# Fitting a minibinder to a DUF7793 domain

The surface this binder covers is a largely helical patch of hydrophobic side chains, bordered by arginines and a lysine. It belongs to a DUF7793 domain-containing protein from Sorangium cellulosum.

Target sequence: MENSTAVTFSSGRVWLDDANGIVRVEFAPGTHQTLDVAREVIAGINSVIGGLRRPVLVDLTHVKVIERDARSFYGSPEATASWPAVAMLADSPLSTTIANIWLAVFSAIHGKRAKPYKIFSDEAAAVEWLKGFRS

Starting binder, 85 residues: NEEKKKEKLLEKALKKLEKVARKLRGINPKLRKIVYDFFKEYRKLYKKNKGHEKSYDELLTITIFIIDALEDVLEEFEKKKKKKK

Backbone model:
Amino acid sequence: MENSTAVTFSSGRVWLDDANGIVRVEFAPGTHQTLDVAREVIAGINSVIGGLRRPVLVDLTHVKVIERDARSFYGSPEATASWPAVAMLADSPLSTTIANIWLAVFSAIHGKRAKPYKIFSDEAAAVEWLKGFRS
Amino acid sequence: NEEKKKEKLLEKALKKLEKVARKLRGINPKLRKIVYDFFKEYRKLYKKNKGHEKSYDELLTITIFIIDALEDVLEEFEKKKKKKK
């Protein structure tokens, strides 16, 4: 497997979906999003995009908790600089609540967003939406 | 009993969430509304599950997540007030 197209870490993986021109992020079931995990995610995205700005699909369906400093890190300039749009896939009351709260808090702290975030329950719809932001 | 202890912890956390959300009055009404909608939705789920132990753990976890998130918003607001002065 090409190193520039996928990164695997203990709590999940990040890979380039070259056919759709997007980056995909997924997590192992029951993953606790610590700051270390969040840093691995961002490093993984940066590794697979190869200097191109690509939209990101984040699969939150297996995530139970995001720790306070991880949540803050995901909203930082360092974490948000790498991509033009993010789709958050959430298909349960728990994952949907996590996504909604994260987005609402991000908007409250940072005001007008520099790039679009959107929550989806349908993966195909998320992918189609992200295709509008490819460069 | 283990179920009753978890129920008390959740009730305590929900009271704290309401207290923290009240501090958002006049600061961020939109975020406050999202929290109250969560409050309403998860109280329904709580009643529906009738003290099912896993439901208490999940609700407690998400309640703490929201509390921490709201506290960060309040902290950022206070920082902006001090910086403006």

The binder lays its helices 2 and 3 across the patch. Each round alters the best design so far, called the template. All structures and binding effects here are computed, and none comes from a laboratory measurement.

## Round 1: F65Y

Problem: Binder F65, on helix 3, rests against target I66, R71, I98 and I101. If only predicted gains in binding count, does F65Y qualify?

Solution: It qualifies; predicted binding goes up, and F65Y enters the template. The ring leaves target R71, but tyrosine hydrogen-bonds to the backbone of target I98 and W102, probably adding a polar anchor to a hydrophobic fit.

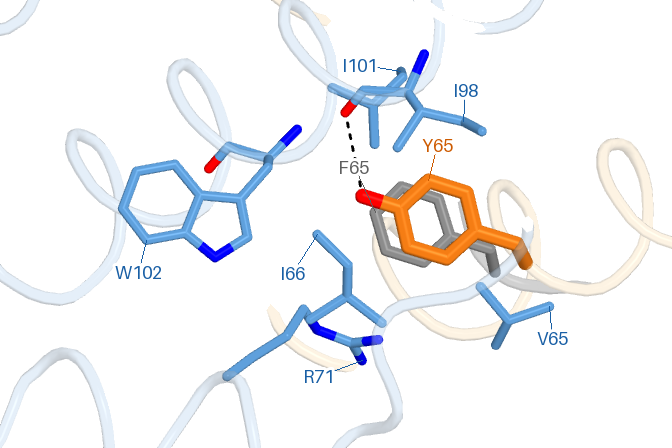
F65Y, with the old side chain gray, the new one orange, and target residues including I66, I98, I101 and W102 blue. Each close-up shows one of several predicted models, with close polar atoms joined by dashes; some don't hold up in repeat predictions, and the text doesn't count them.

## Round 2: L31M

Problem: Binder L31, on helix 2, touches target A104 and V105. Would binding be better or worse after L31M?

Solution: Far worse, by prediction. The more flexible methionine meets the same residues, so the contacts leave the loss unexplained.

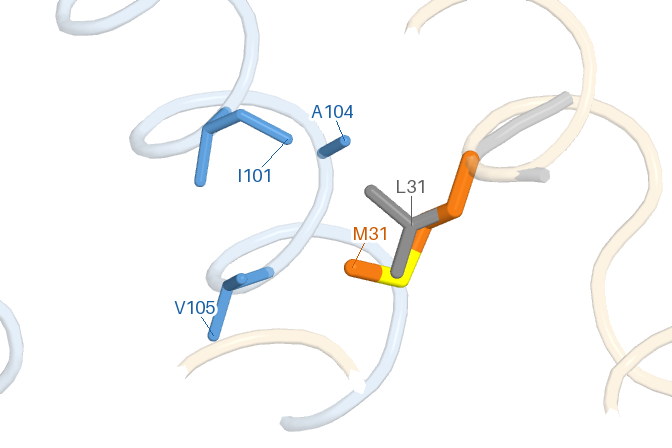
L31M beside target I101, A104 and V105.

## Round 3: I62G

Problem: Binder I62, on helix 3, lies against target L94 and I98. Would I62G be worth keeping?

Solution: No, modelled binding declines sharply. Glycine only grazes target I98, and the binder shifts. Removing the side chain probably leaves a hydrophobic gap and loosens the helix.

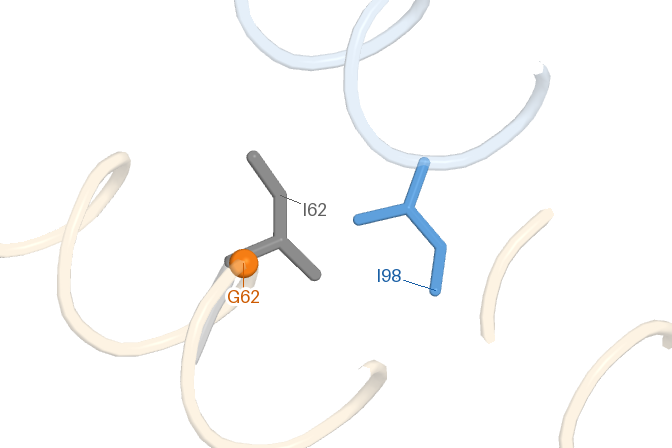
I62G near target I98, with the old binder laid onto the new pose.

## Round 4: E41F

Problem: Binder E41, on helix 2, contacts target P93. Does E41F qualify as an improvement?

Solution: It doesn't; predicted binding goes down. Phenylalanine still meets target P93, and binder I62 gains target T97, so the contacts offer no clear cause.

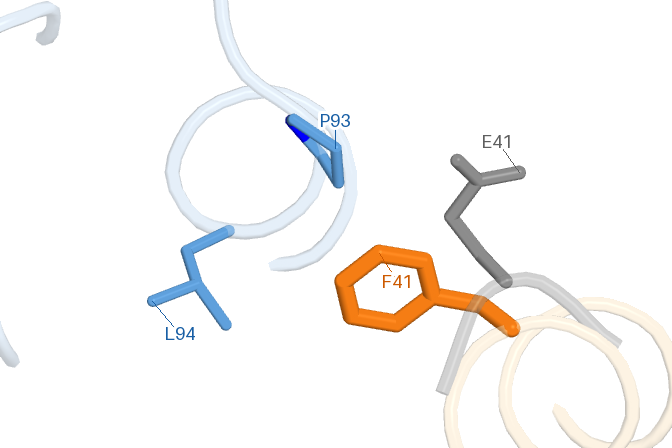
E41F beside target P93 and L94.

## Round 5: V73P

Problem: Binder V73, on helix 3, sits against target V105 and A108. Is binding stronger or weaker after V73P?

Solution: Much weaker, in the model. Proline keeps only target V105, and binder D72 loses its salt bridge to target R71. Lacking a backbone amide hydrogen, proline probably distorts the helix.

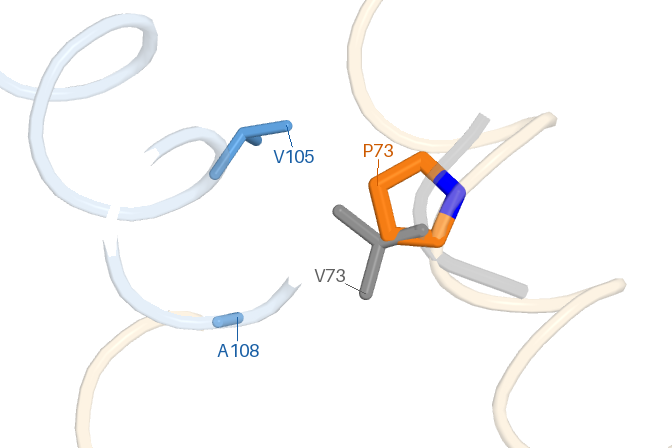
V73P beside target V105 and A108.

## Round 6: E41F/L45Q

Problem: On binder helix 2, E41 touches target P93, while L45 has no stable target partner. Would E41F/L45Q be worth adopting?

Solution: Not especially; computed binding barely changes, and the template stands. Binder F41 retains target P93, and Q45 finds no lasting contact. Since E41F alone does harm, L45Q seems to offset it, perhaps because a polar residue suits that spot beside the new ring.

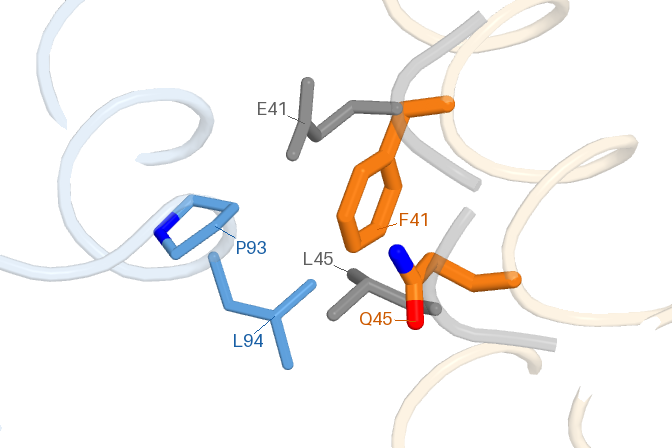
E41F/L45Q near target P93 and L94.

## Round 7: D68M

Problem: Binder D68, on helix 3, brushes target R68 and R71. With room only for improvements, does D68M make the cut?

Solution: It doesn't; predicted binding drops steeply. Methionine merely skims target R71, and binder I34 loses target N100 and I101. A negative charge near the arginines may matter even without close contact.

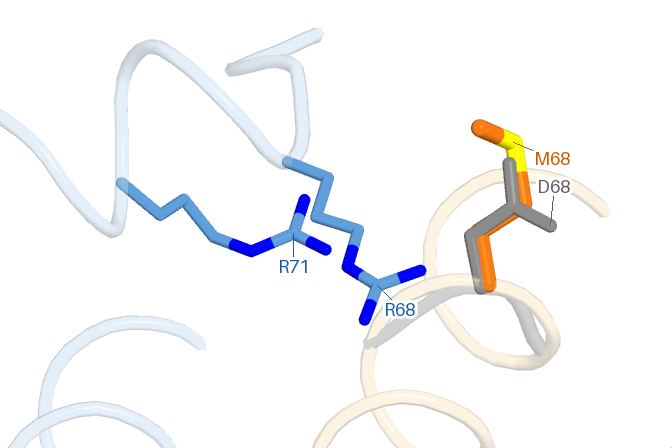
D68M near target R68 and R71.

## Round 8: E58R

Problem: Binder E58, on helix 3, forms a salt bridge with target K64. Would E58R bind better or worse?

Solution: Worse, the prediction suggests. Arginine settles against target L94 instead. Reversing the charge removes an attraction to the lysine, which the new packing apparently cannot replace.

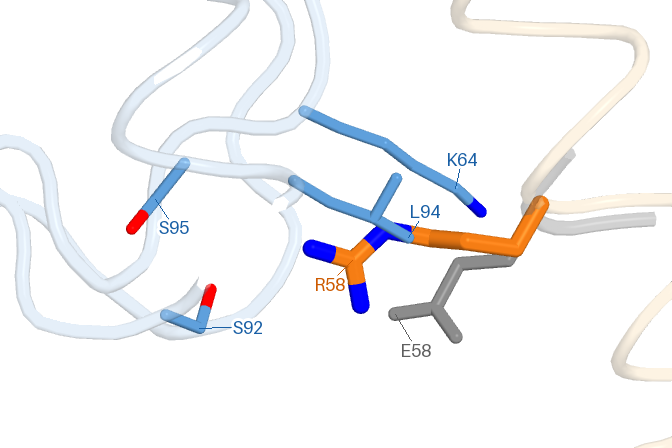
E58R with target K64, S92, L94 and S95.

## Round 9: I34F

Problem: Binder I34, on helix 2, leans on target N100 and I101. Is I34F worth keeping?

Solution: No, expected binding declines severely. The binder cannot be placed reliably, so its new contacts are unknown. The ring may be too bulky here.

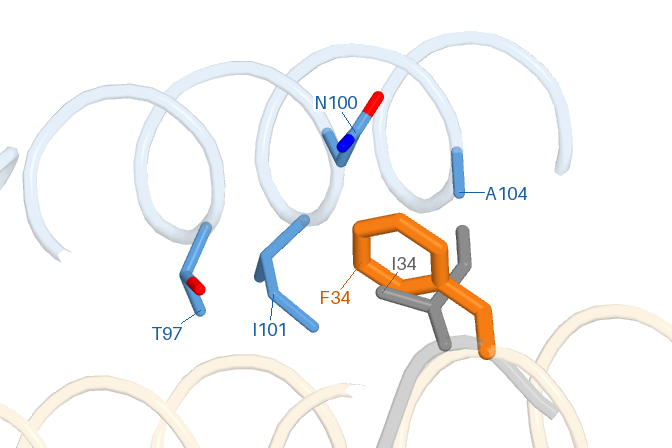
I34F laid onto the earlier design's pose, near target N100 and I101.

## Round 10: Y65M/D72M

Problem: On binder helix 3, Y65 packs and hydrogen-bonds around target I98, while D72 pairs with target R68 and R71. Does Y65M/D72M qualify as a gain?

Solution: It doesn't; predicted binding falls a long way, and the binder's placement is uncertain. Losing the aromatic anchor, the salt bridges or both could be responsible.

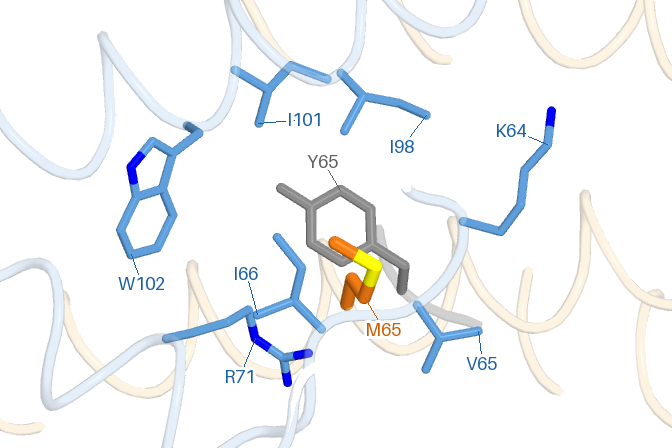
Y65M among target I66, R71, I98, I101 and W102.

## Round 11: E76Y

Problem: Binder E76, on helix 3, touches target I109. Would the binder hold on more or less tightly after E76Y?

Solution: Less tightly, as modelled. Tyrosine keeps that contact, while binder D68 gains a salt bridge to target R71 and binder E58 loses its bridge to target K64. No clear cause emerges.

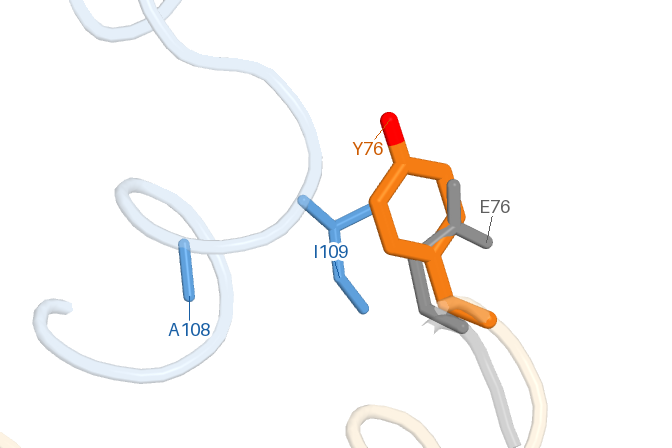
E76Y beside target A108 and I109.

## Round 12: A69L

Problem: Binder A69, on helix 3, scarcely reaches target R71, I101 and V105. Would A69L be worth adopting?

Solution: Yes, predicted binding improves, and A69L joins F65Y in the template. Leucine presses against target R71 and W102, and binder D68 gains a salt bridge to that arginine. The larger side chain probably fills space that alanine leaves empty.

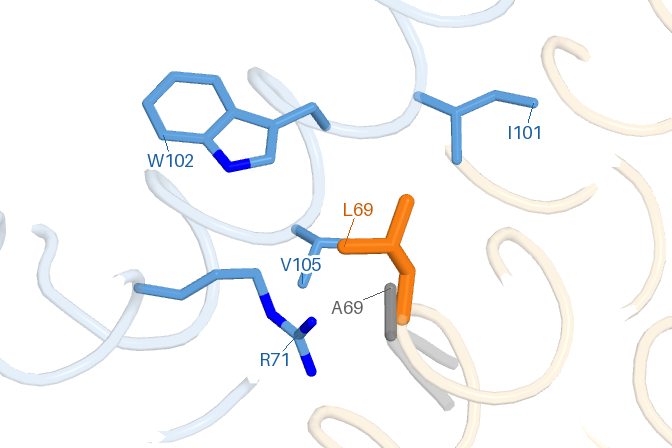
A69L among target R71, I101, W102 and V105.

## Round 13: E75W

Problem: Binder E75, on helix 3, makes a salt bridge with target R68. Does E75W earn a place?

Solution: It doesn't; computed binding is flat. Tryptophan finds no consistent partner, suggesting the bridge is dispensable, perhaps because binder D72 also engages that arginine.

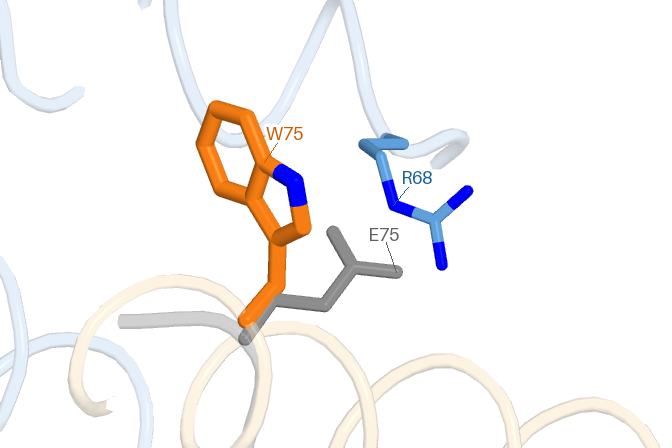
E75W near target R68.

## Round 14: F38S/D68E

Problem: Binder F38, on helix 2, meets target L94, and binder D68 pairs with target R71. Is binding better or worse after F38S/D68E?

Solution: Worse, by prediction. Serine only grazes target T97 and I101, and glutamate hardly engages the arginines. Lost hydrophobic bulk and a misplaced charge are both plausible, but cannot be separated here.

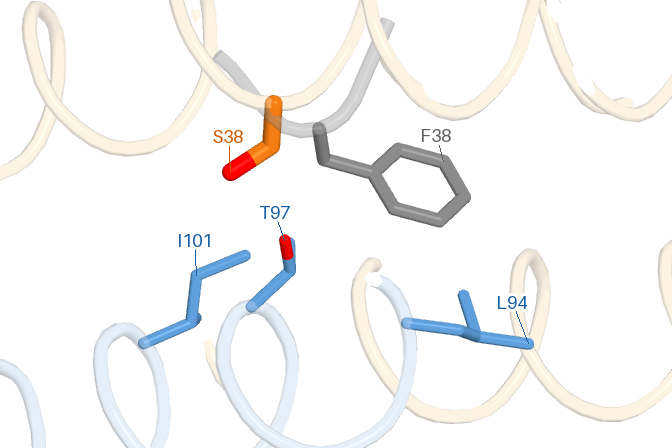
F38S near target L94, T97 and I101.

## Round 15: D72E/V73L

Problem: On binder helix 3, D72 bridges target R68 and R71 and touches I109, while binder V73 meets target V105. Is D72E/V73L worth keeping?

Solution: Yes, modelled binding improves, and both substitutions enter the template. Glutamate keeps the bridge to target R71 and lies along R68 and I109; leucine retains target V105. Binder F38 and I66 also gain target I98. Longer side chains of unchanged character may seat the helices better, though neither substitution can be credited alone.

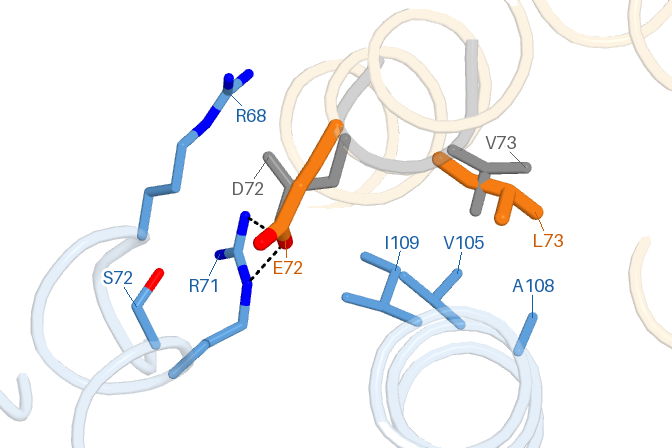
D72E/V73L with target R68, R71, V105 and I109.

## Round 16: D68I/L69I

Problem: Binder D68 now pairs with target R68 and R71, and binder L69 contacts target R71, I101 and W102. Does D68I/L69I qualify as an improvement?

Solution: It doesn't; predicted binding plunges, and no dependable arrangement emerges. Charge loss may contribute, as suspected for D68M, and isoleucine's branch near the backbone may fit poorly at binder position 69.

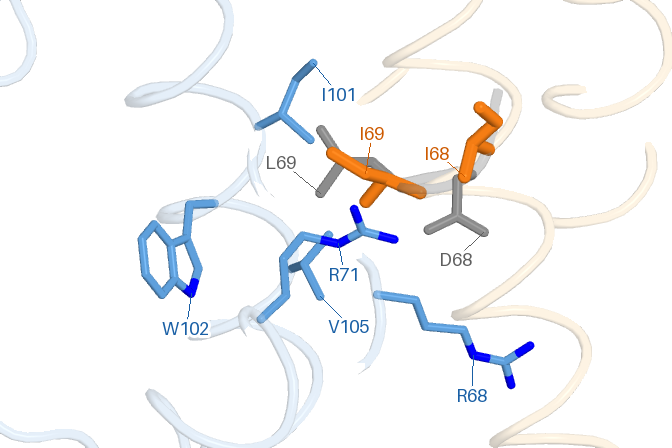
D68I/L69I with target R68, R71, I101 and W102.

## Round 17: E41A

Problem: Binder E41 now rests on target P93 and L94. Would E41A bind better or worse?

Solution: Worse, according to the model. Alanine keeps target L94 but loses P93. Since phenylalanine also falls short, glutamate's combination of reach and polarity may be what suits this position.

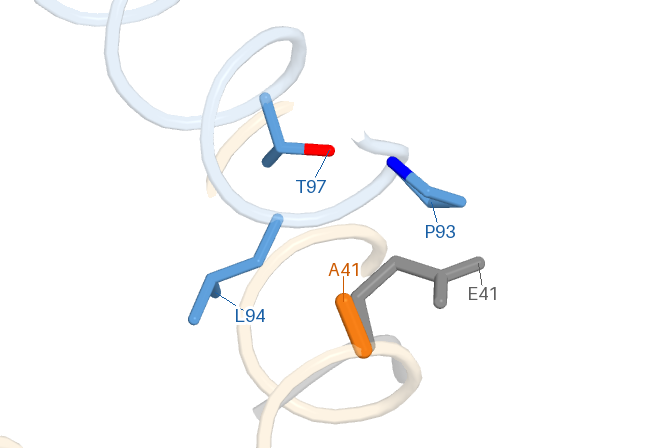
E41A beside target P93, L94 and T97.

## Round 18: I34V/L69F

Problem: Binder I34 touches target N100 and I101, and binder L69 sits against target R71, I101 and W102. Would I34V/L69F be worth adopting?

Solution: No, expected binding declines greatly, leaving no trustworthy placement. Valine may be too short, phenylalanine too large, or both.

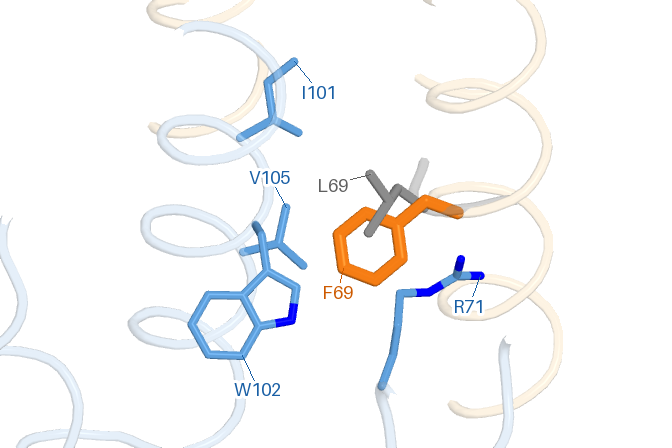
L69F among target R71, I101, W102 and V105.

## Round 19: Y42F

Problem: Binder Y42, on helix 2, lightly brushes target L94. Does Y42F make the cut?

Solution: It doesn't; predicted binding is flat. Phenylalanine makes the same faint contact, so the hydroxyl seems to contribute little in this template.

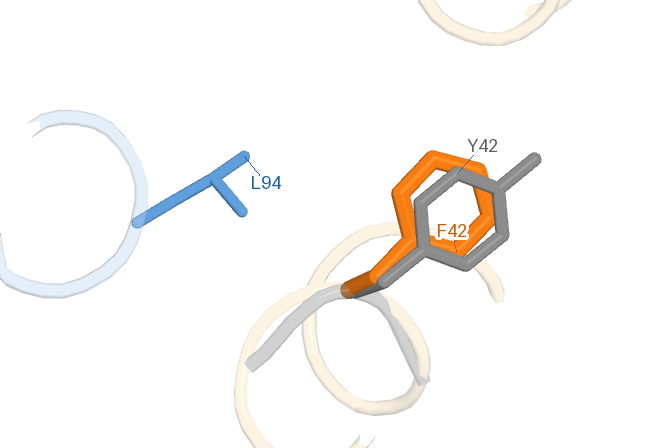
Y42F near target L94.

## What this target wants

The best design overall carries F65Y/A69L/D72E/V73L. It is predicted to bind far better than the start, with a confidently modelled interface.

Final sequence: NEEKKKEKLLEKALKKLEKVARKLRGINPKLRKIVYDFFKEYRKLYKKNKGHEKSYDELLTITIYIIDLLEELLEEFEKKKKKKK

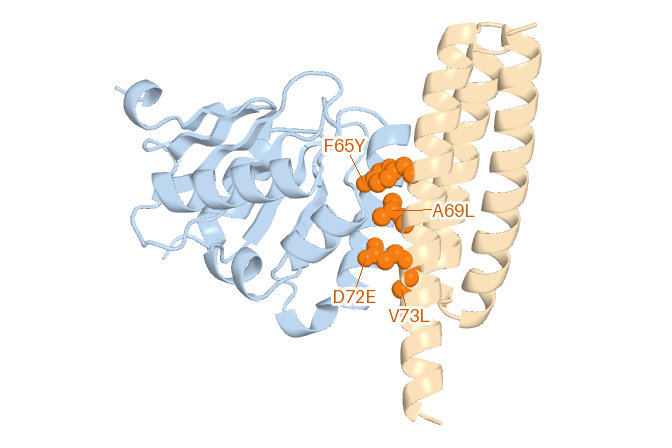
The final complex, with the target pale blue, the binder pale orange and side chains that differ from the start as orange spheres.

The predictions favor closely fitted hydrophobic side chains over target L94, I98, I101, W102 and V105. Binder I34, F38, I62, I66 and L73 supply much of this surface, with tyrosine preferred at binder position 65 and leucine at 69. On binder helix 2, they also favor keeping L31 and E41.

Along the positive border, the predictions favor acids: binder D68 and E72 facing target R68 and R71, and binder E58 near target K64. Binder positions 42 and 75 appear more forgiving, on the evidence of one substitution each.

They argue against glycine or proline in the contacting stretch of helix 3, removing the charge at binder position 68 or reversing it at 58, and adding aromatic rings on their own at binder positions 34, 41 or 76. Extra bulk seems to help only where there is room to fill.